Researcher: The target is a pyridoxamine 5'-phosphate oxidase family protein from Actinomycetes: MMPRRHQITMTPAEIADFLDREKTLVLGVQRPEAPHLTAMWFVRRGSDLLLWTYARSQKAVSARRHGRASVLVESGTTYETLQGLSADCDVEIVEDPDDVLAIGAAIADRYGSAMLSADSADGRAAELRAAGRRRIGLVLHPTRYRTWDHRKLGATTTTTAT

The starting binder is a nanobody: QVQLVESGGGLVQAGDSLRLACAASGITSRLKVMGWFRQAPGKEREYIARIRISIQVAYYADSVKGRYTISRDNAKNTAYLQMNSLKPEDTANYYCAAALKSSSGTSVEDYDYWGQGTQVTVSS

The predicted pose of the binder on its target:
């Protein structure tokens, strides 16, 4: 029997926890022939998702043209552990260099030495400034969520301690 | 239209702390920046701090850096200014400001809406 949708949906707190745990977001932007999909690092701020990308990328061009994007974040390798979130988002473009750098810094704080490798604070700041050149920020404002957490079925159907 | 109402001003002694609040009401969903300015008698209005709403990043004037903290409660549409280690030189009328453009910075002209101000007086 297929689970009823509402039994496995995430609460707002569960959405926040899931987005803070998962590292990669798939960004979908509109194109004439087919959507453009890319995996992105991101950081959550309240209900908003912060990204940055090169200003001349397809992501930036499409987001600027349409003001809309879709996101997908998912995890799990078995039916019983599937978790996911899909959202329709309004897109805010951020071009002020200090604000772009602040977004980059927030992402760097989340991903650490995978993004910035210099040993000193000044070296990391210079590295961040270099990475931010020719980039813009994207602030995604979710307007509609679709969520699923199959662990809720496992917790409901697993009544014995093991 | 947006209305801004400041509160929390008063008379304190040097070294004290004070917390100002700025409640925003009306059509607030388009606001991108909230900030604080101050004006001492006979001086021009001086930038103090601002917060970028969507990215939740704060910026400060050098004169208050390390002593003041701006924050925002998005659910209440309220910005706060925590002022620590107050000096007589901090005596001023403090104004909340808000802007519709995310590029708004440190100039009075960058801000679209203003509160009426709240007086902070720091005695020695």

Where does it sit?

Modeller: On an acidic surface with a hydrophobic patch. Numbering each chain sequentially, binder Ile55 in CDR2 rests against target Leu50, Asp99 and Ile103, while binder Lys32 and Arg52 form salt bridges with target Glu92 and Asp99, respectively. All structures and binding outcomes here are computed predictions, not measurements.

Researcher: What do Val57 to Leu and Tyr59 to Trp do?

Modeller: Predicted affinity falls. Val57 originally touches target Ala102, and Tyr59 hydrogen-bonds to target Asp99 and the Asp98 backbone. The variant cannot be placed reliably. Added bulk may fit poorly, but neither mutation is isolated.

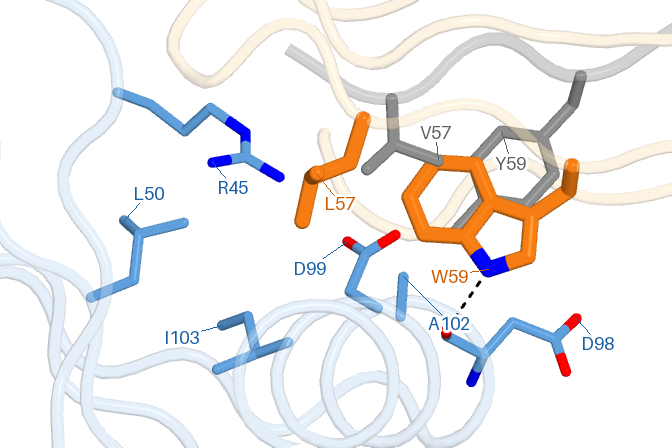
Val57 to Leu and Tyr59 to Trp near target Asp98, Asp99 and Ala102, with old side chains gray, new ones orange and target residues blue. Each close-up shows one of several predicted models, with close polar atoms joined by dashes; some don't hold up in repeat predictions, and the text doesn't count them.

Researcher: And Ile55 to Gln?

Modeller: It is predicted to bind worse, with no dependable pose. A polar amide probably suits target Leu50 and Ile103 less than isoleucine's hydrocarbon does.

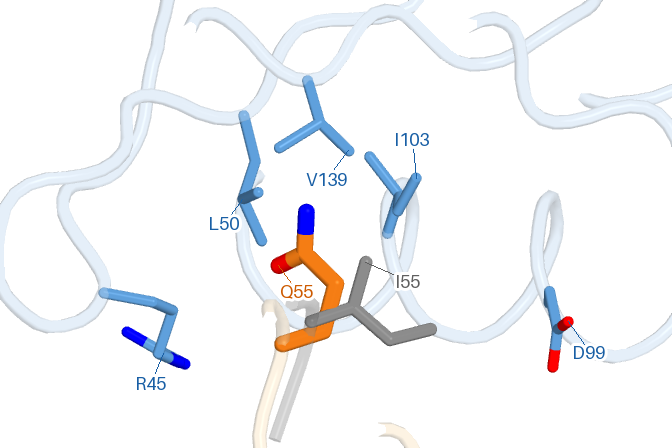
Ile55 to Gln, overlaid on the earlier pose, near target Leu50 and Ile103.

Researcher: Arg52 to Lys, Tyr59 to Asn and Ser102 to Glu?

Modeller: Together they lower predicted affinity, and the pose is uncertain. Two partners of target Asp99 change, and CDR3's Ser102, which grazes target Glu92 and Asp99, becomes acidic. Charge repulsion may contribute.

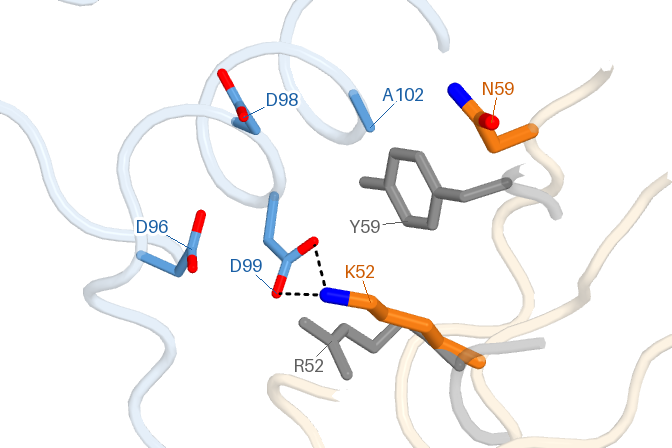
Arg52 to Lys and Tyr59 to Asn near target Asp98 and Asp99.

Researcher: What about Ala58 to Thr?

Modeller: Predicted affinity rises, making this the best design so far. Neither side chain at this CDR2 position holds a steady target contact, so contacts don't explain the gain.

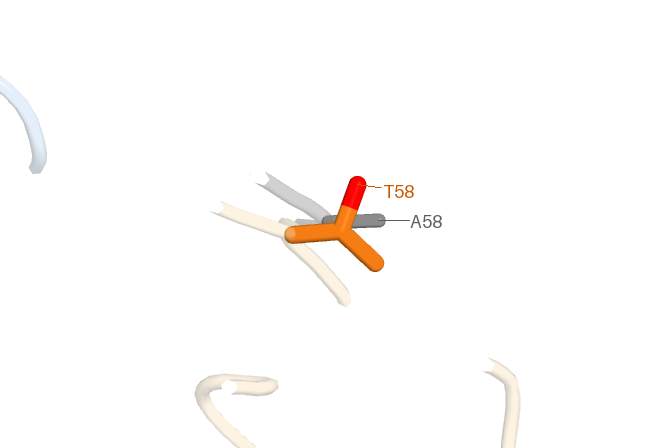
Ala58 to Thr, with no target residue close enough to draw.

Researcher: Lys32 to Arg, in CDR1?

Modeller: It is predicted to bind better and is kept. In the preceding design, Lys32 merely lies against target Glu92; arginine keeps that contact and adds a salt bridge. Its longer, forked side chain may reach the carboxylate more easily.

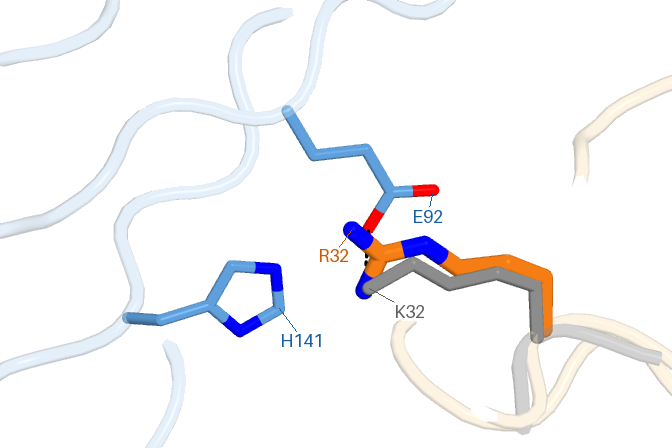
Lys32 to Arg near target Glu92 and His141.

Researcher: Asp110 to Glu, in CDR3?

Modeller: Predicted affinity falls, so aspartate stays. Neither residue steadily touches the target, but the interface shifts. Binder Arg32 and Ser54 lose contacts with target Glu92 while gaining His141 and Asp48, respectively, and binder Gln56 leaves target Arg45. The effect seems indirect.

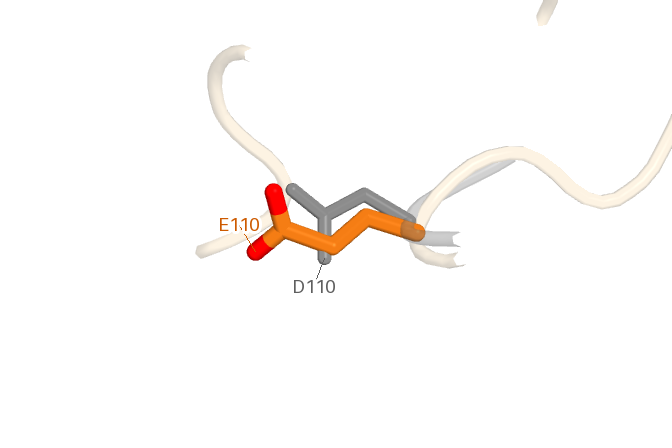
Asp110 to Glu, with the old binder overlaid on the new pose.

Researcher: Arg52 to His with Ser107 to Arg?

Modeller: The pair is predicted to bind better and carries forward. Position 52 trades its salt bridge with target Asp99 for a hydrogen bond to Glu92, while 107 stays without steady contact. Binder Arg50 now pairs with target Asp96, binder Ser54 switches from target Glu92 to Asp48, and binder Arg32 meets target His141. This rearrangement may explain the gain, though neither mutation earns sole credit.

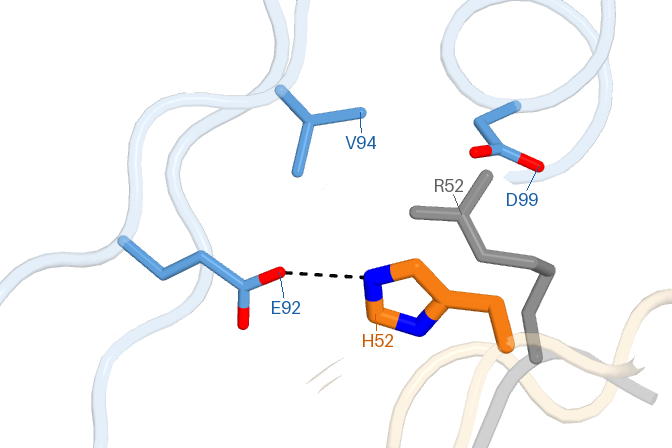
Arg52 to His near target Glu92, Val94 and Asp99.

Researcher: Ser54 to Asn and Ser102 to Leu?

Modeller: Predicted affinity falls sharply, and no reliable pose emerges. The serines hydrogen-bond to target Asp48 and Glu92, respectively. Leucine's side chain cannot do that, and either replacement may crowd the interface.

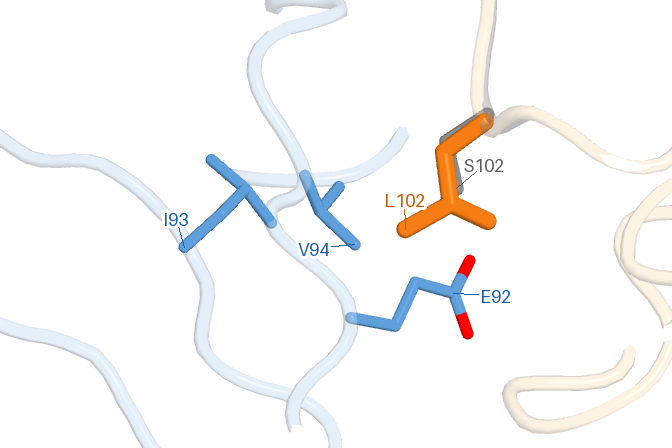
Ser102 to Leu, overlaid on the earlier pose, near target Glu92, Ile93 and Val94.

Researcher: Val33 to Ile and Val57 to Thr?

Modeller: This trial raises predicted affinity, and both are kept. Position 33 has no steady contact either way. Where Val57 touches target Ala102, the similarly sized threonine offers a hydroxyl to target Asp99, plausibly helping. Binder Tyr59 gains hydrogen bonds to target Asp96 and Asp98, while binder Arg50 loses its Asp96 bridge.

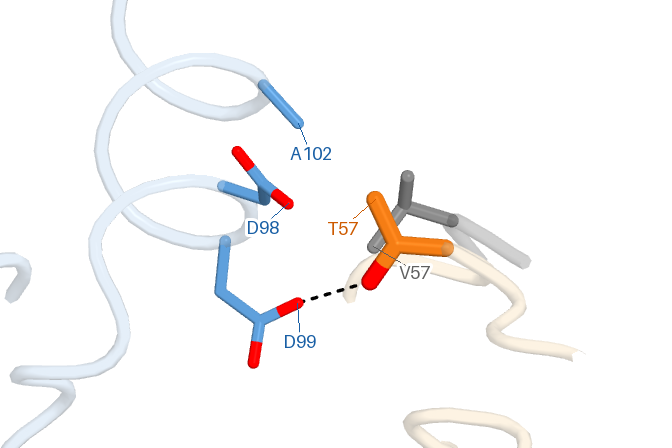
Val57 to Thr near target Asp98, Asp99 and Ala102.

Researcher: Leu31 to Ile, Gln56 to Glu and Tyr59 to Ala?

Modeller: The combination is predicted to bind better and becomes the best design so far. Position 31 stays off the interface, and Glu56 only brushes target Arg45. Alanine gives up tyrosine's bonds to target Asp96 and Asp98, but binder Arg50 regains Asp96, perhaps because there is now room. Binder Ser102 exchanges a hydrogen bond to target Ile93's backbone for contact with Val94. Individual contributions remain unresolved.

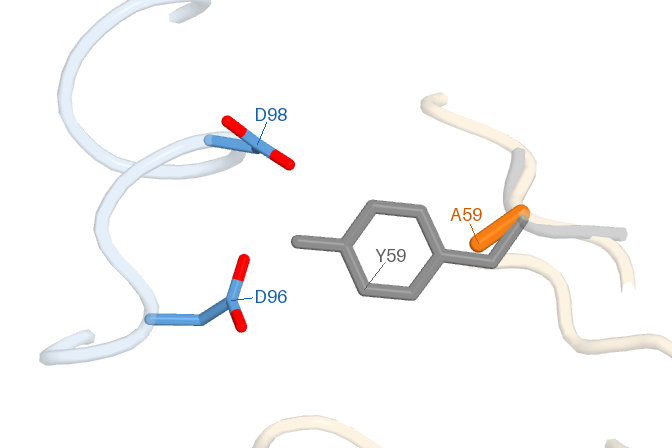
Tyr59 to Ala near target Asp96 and Asp98.

Researcher: Ile55 to Phe, Ser102 to Pro and Ser104 to Thr?

Modeller: That variant is predicted to bind far worse, and its placement is uncertain. Ile55 nestles among target Val94, Asp99, Ile103 and Val139, where a ring may be too large. Proline removes the hydroxyl that bonds to target Glu92, while Ser104 has only marginal contact with target Asp96 to lose.

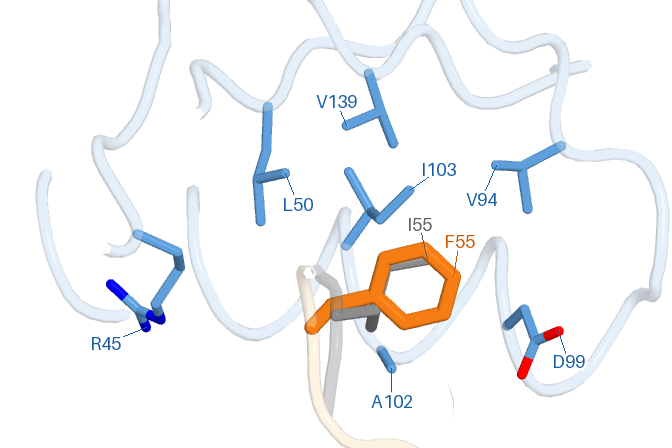
Ile55 to Phe near target Val94, Ile103 and Val139.

Researcher: His52 to Asn?

Modeller: Predicted affinity falls. The hydrogen bond to target Glu92 gives way to glancing contact with Glu92 and Asp99. Asparagine may be too short to hold either acid.

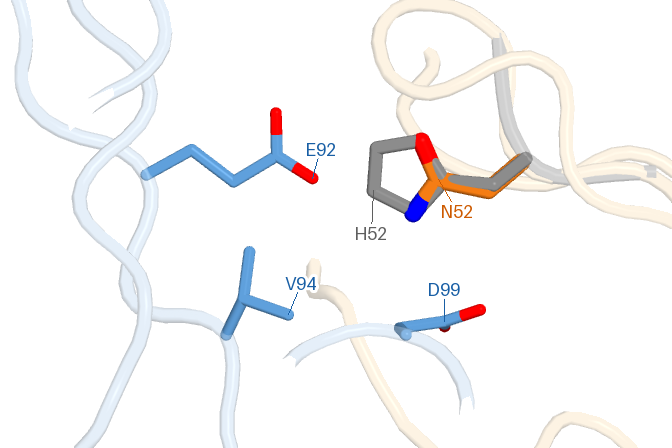
His52 to Asn near target Glu92, Val94 and Asp99.

Researcher: Ser103 to Thr?

Modeller: Predicted binding is about the same, so serine stays. Both only skim target Asp96 and Asp99, apparently leaving the extra methyl little to do.

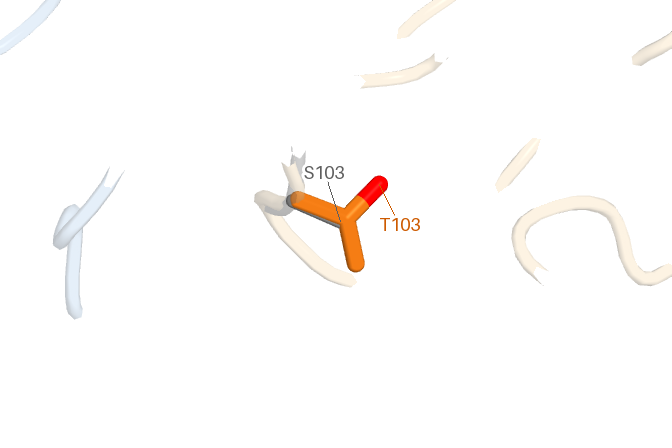
Ser103 to Thr, with no target residue close enough to draw.

Researcher: Thr57 to Ala?

Modeller: Predicted affinity holds roughly level, and threonine stays. The hydrogen bond to target Asp99 disappears, but binder Glu56 gains a salt bridge with target Arg45, which may compensate.

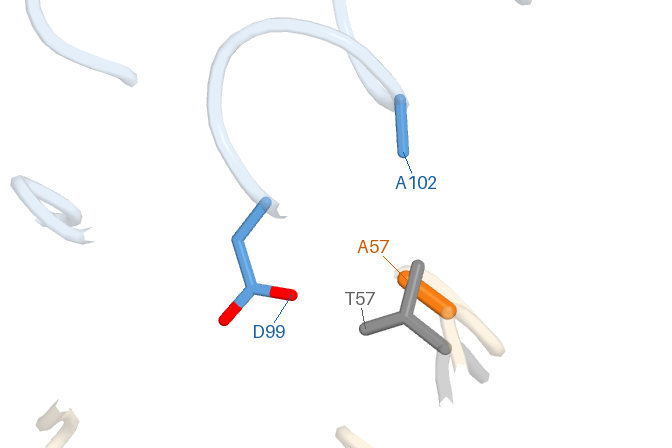
Thr57 to Ala near target Asp99 and Ala102.

Researcher: Ile55 to Tyr with Ser104 to Asn?

Modeller: Predicted affinity falls steeply. Tyrosine touches the same target residues as isoleucine, and position 104 loses its faint contact with target Asp96. Although binder Thr57 settles against target Asp99, binder Arg50 loses its bridges to Asp96 and Asp99, and binder His52 its bond to Glu92. The larger ring may push these partners apart, though it isn't tested alone.

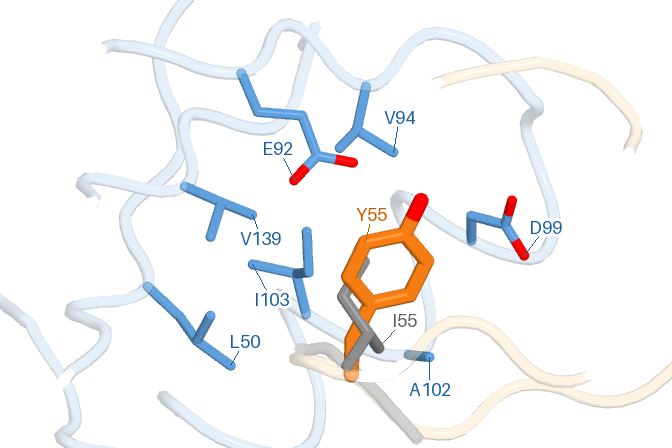
Ile55 to Tyr near target Val94, Asp99, Ile103 and Val139.

Researcher: Arg32 to Asn and Ser103 to Asn?

Modeller: This design is predicted to bind worse. Asn32 hydrogen-bonds to target Glu92 and His141 but cannot form a salt bridge, while position 103 remains peripheral. Target Glu92 also loses its bond with binder His52 and gains one with the Ser102 backbone. The missing positive charge is a plausible cause.

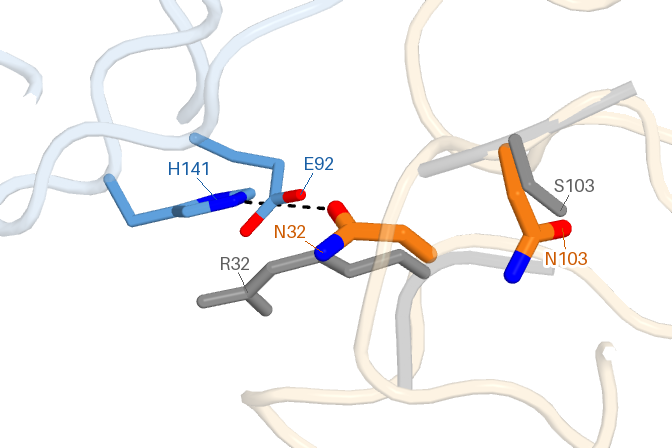
Arg32 to Asn and Ser103 to Asn, with target Glu92 and His141.

Researcher: Which design is best overall?

Modeller: The one carrying Ile31, Arg32, Ile33, His52, Glu56, Thr57, Thr58, Ala59 and Arg107: QVQLVESGGGLVQAGDSLRLACAASGITSRIRIMGWFRQAPGKEREYIARIHISIETTAYADSVKGRYTISRDNAKNTAYLQMNSLKPEDTANYYCAAALKSSSGTRVEDYDYWGQGTQVTVSS

It is predicted to bind far better than the start, with a confidently modelled interface.

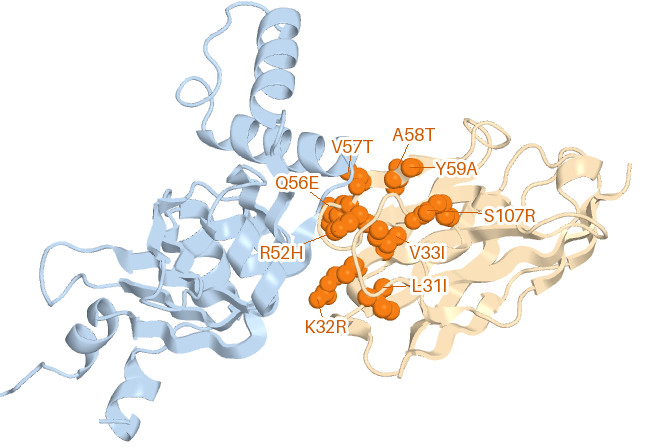
The final complex, with the target pale blue, the binder pale orange and changed side chains as orange spheres.

Researcher: What does this target want from a binder?

Modeller: The predictions favor an aliphatic anchor surrounded by partners for the target's acids. Binder Ile55 fits against target Val94, Ile103 and Val139. Positive side chains supply salt bridges, from binder Arg32 to target Glu92 and from binder Arg50 to target Asp96 and Asp99. Binder His52 and Ser102 hydrogen-bond to target Glu92, and binder Ser54 to target Asp48. Thr57's hydrogen bond looks dispensable, and position 59 needs no ring.

They disfavor glutamine at 55, asparagine at 52 and glutamate at 110. Judging only from combined mutations, they also argue against aromatic rings at 55, replacing the small serines at 54 and 102, and removing the charge at 32.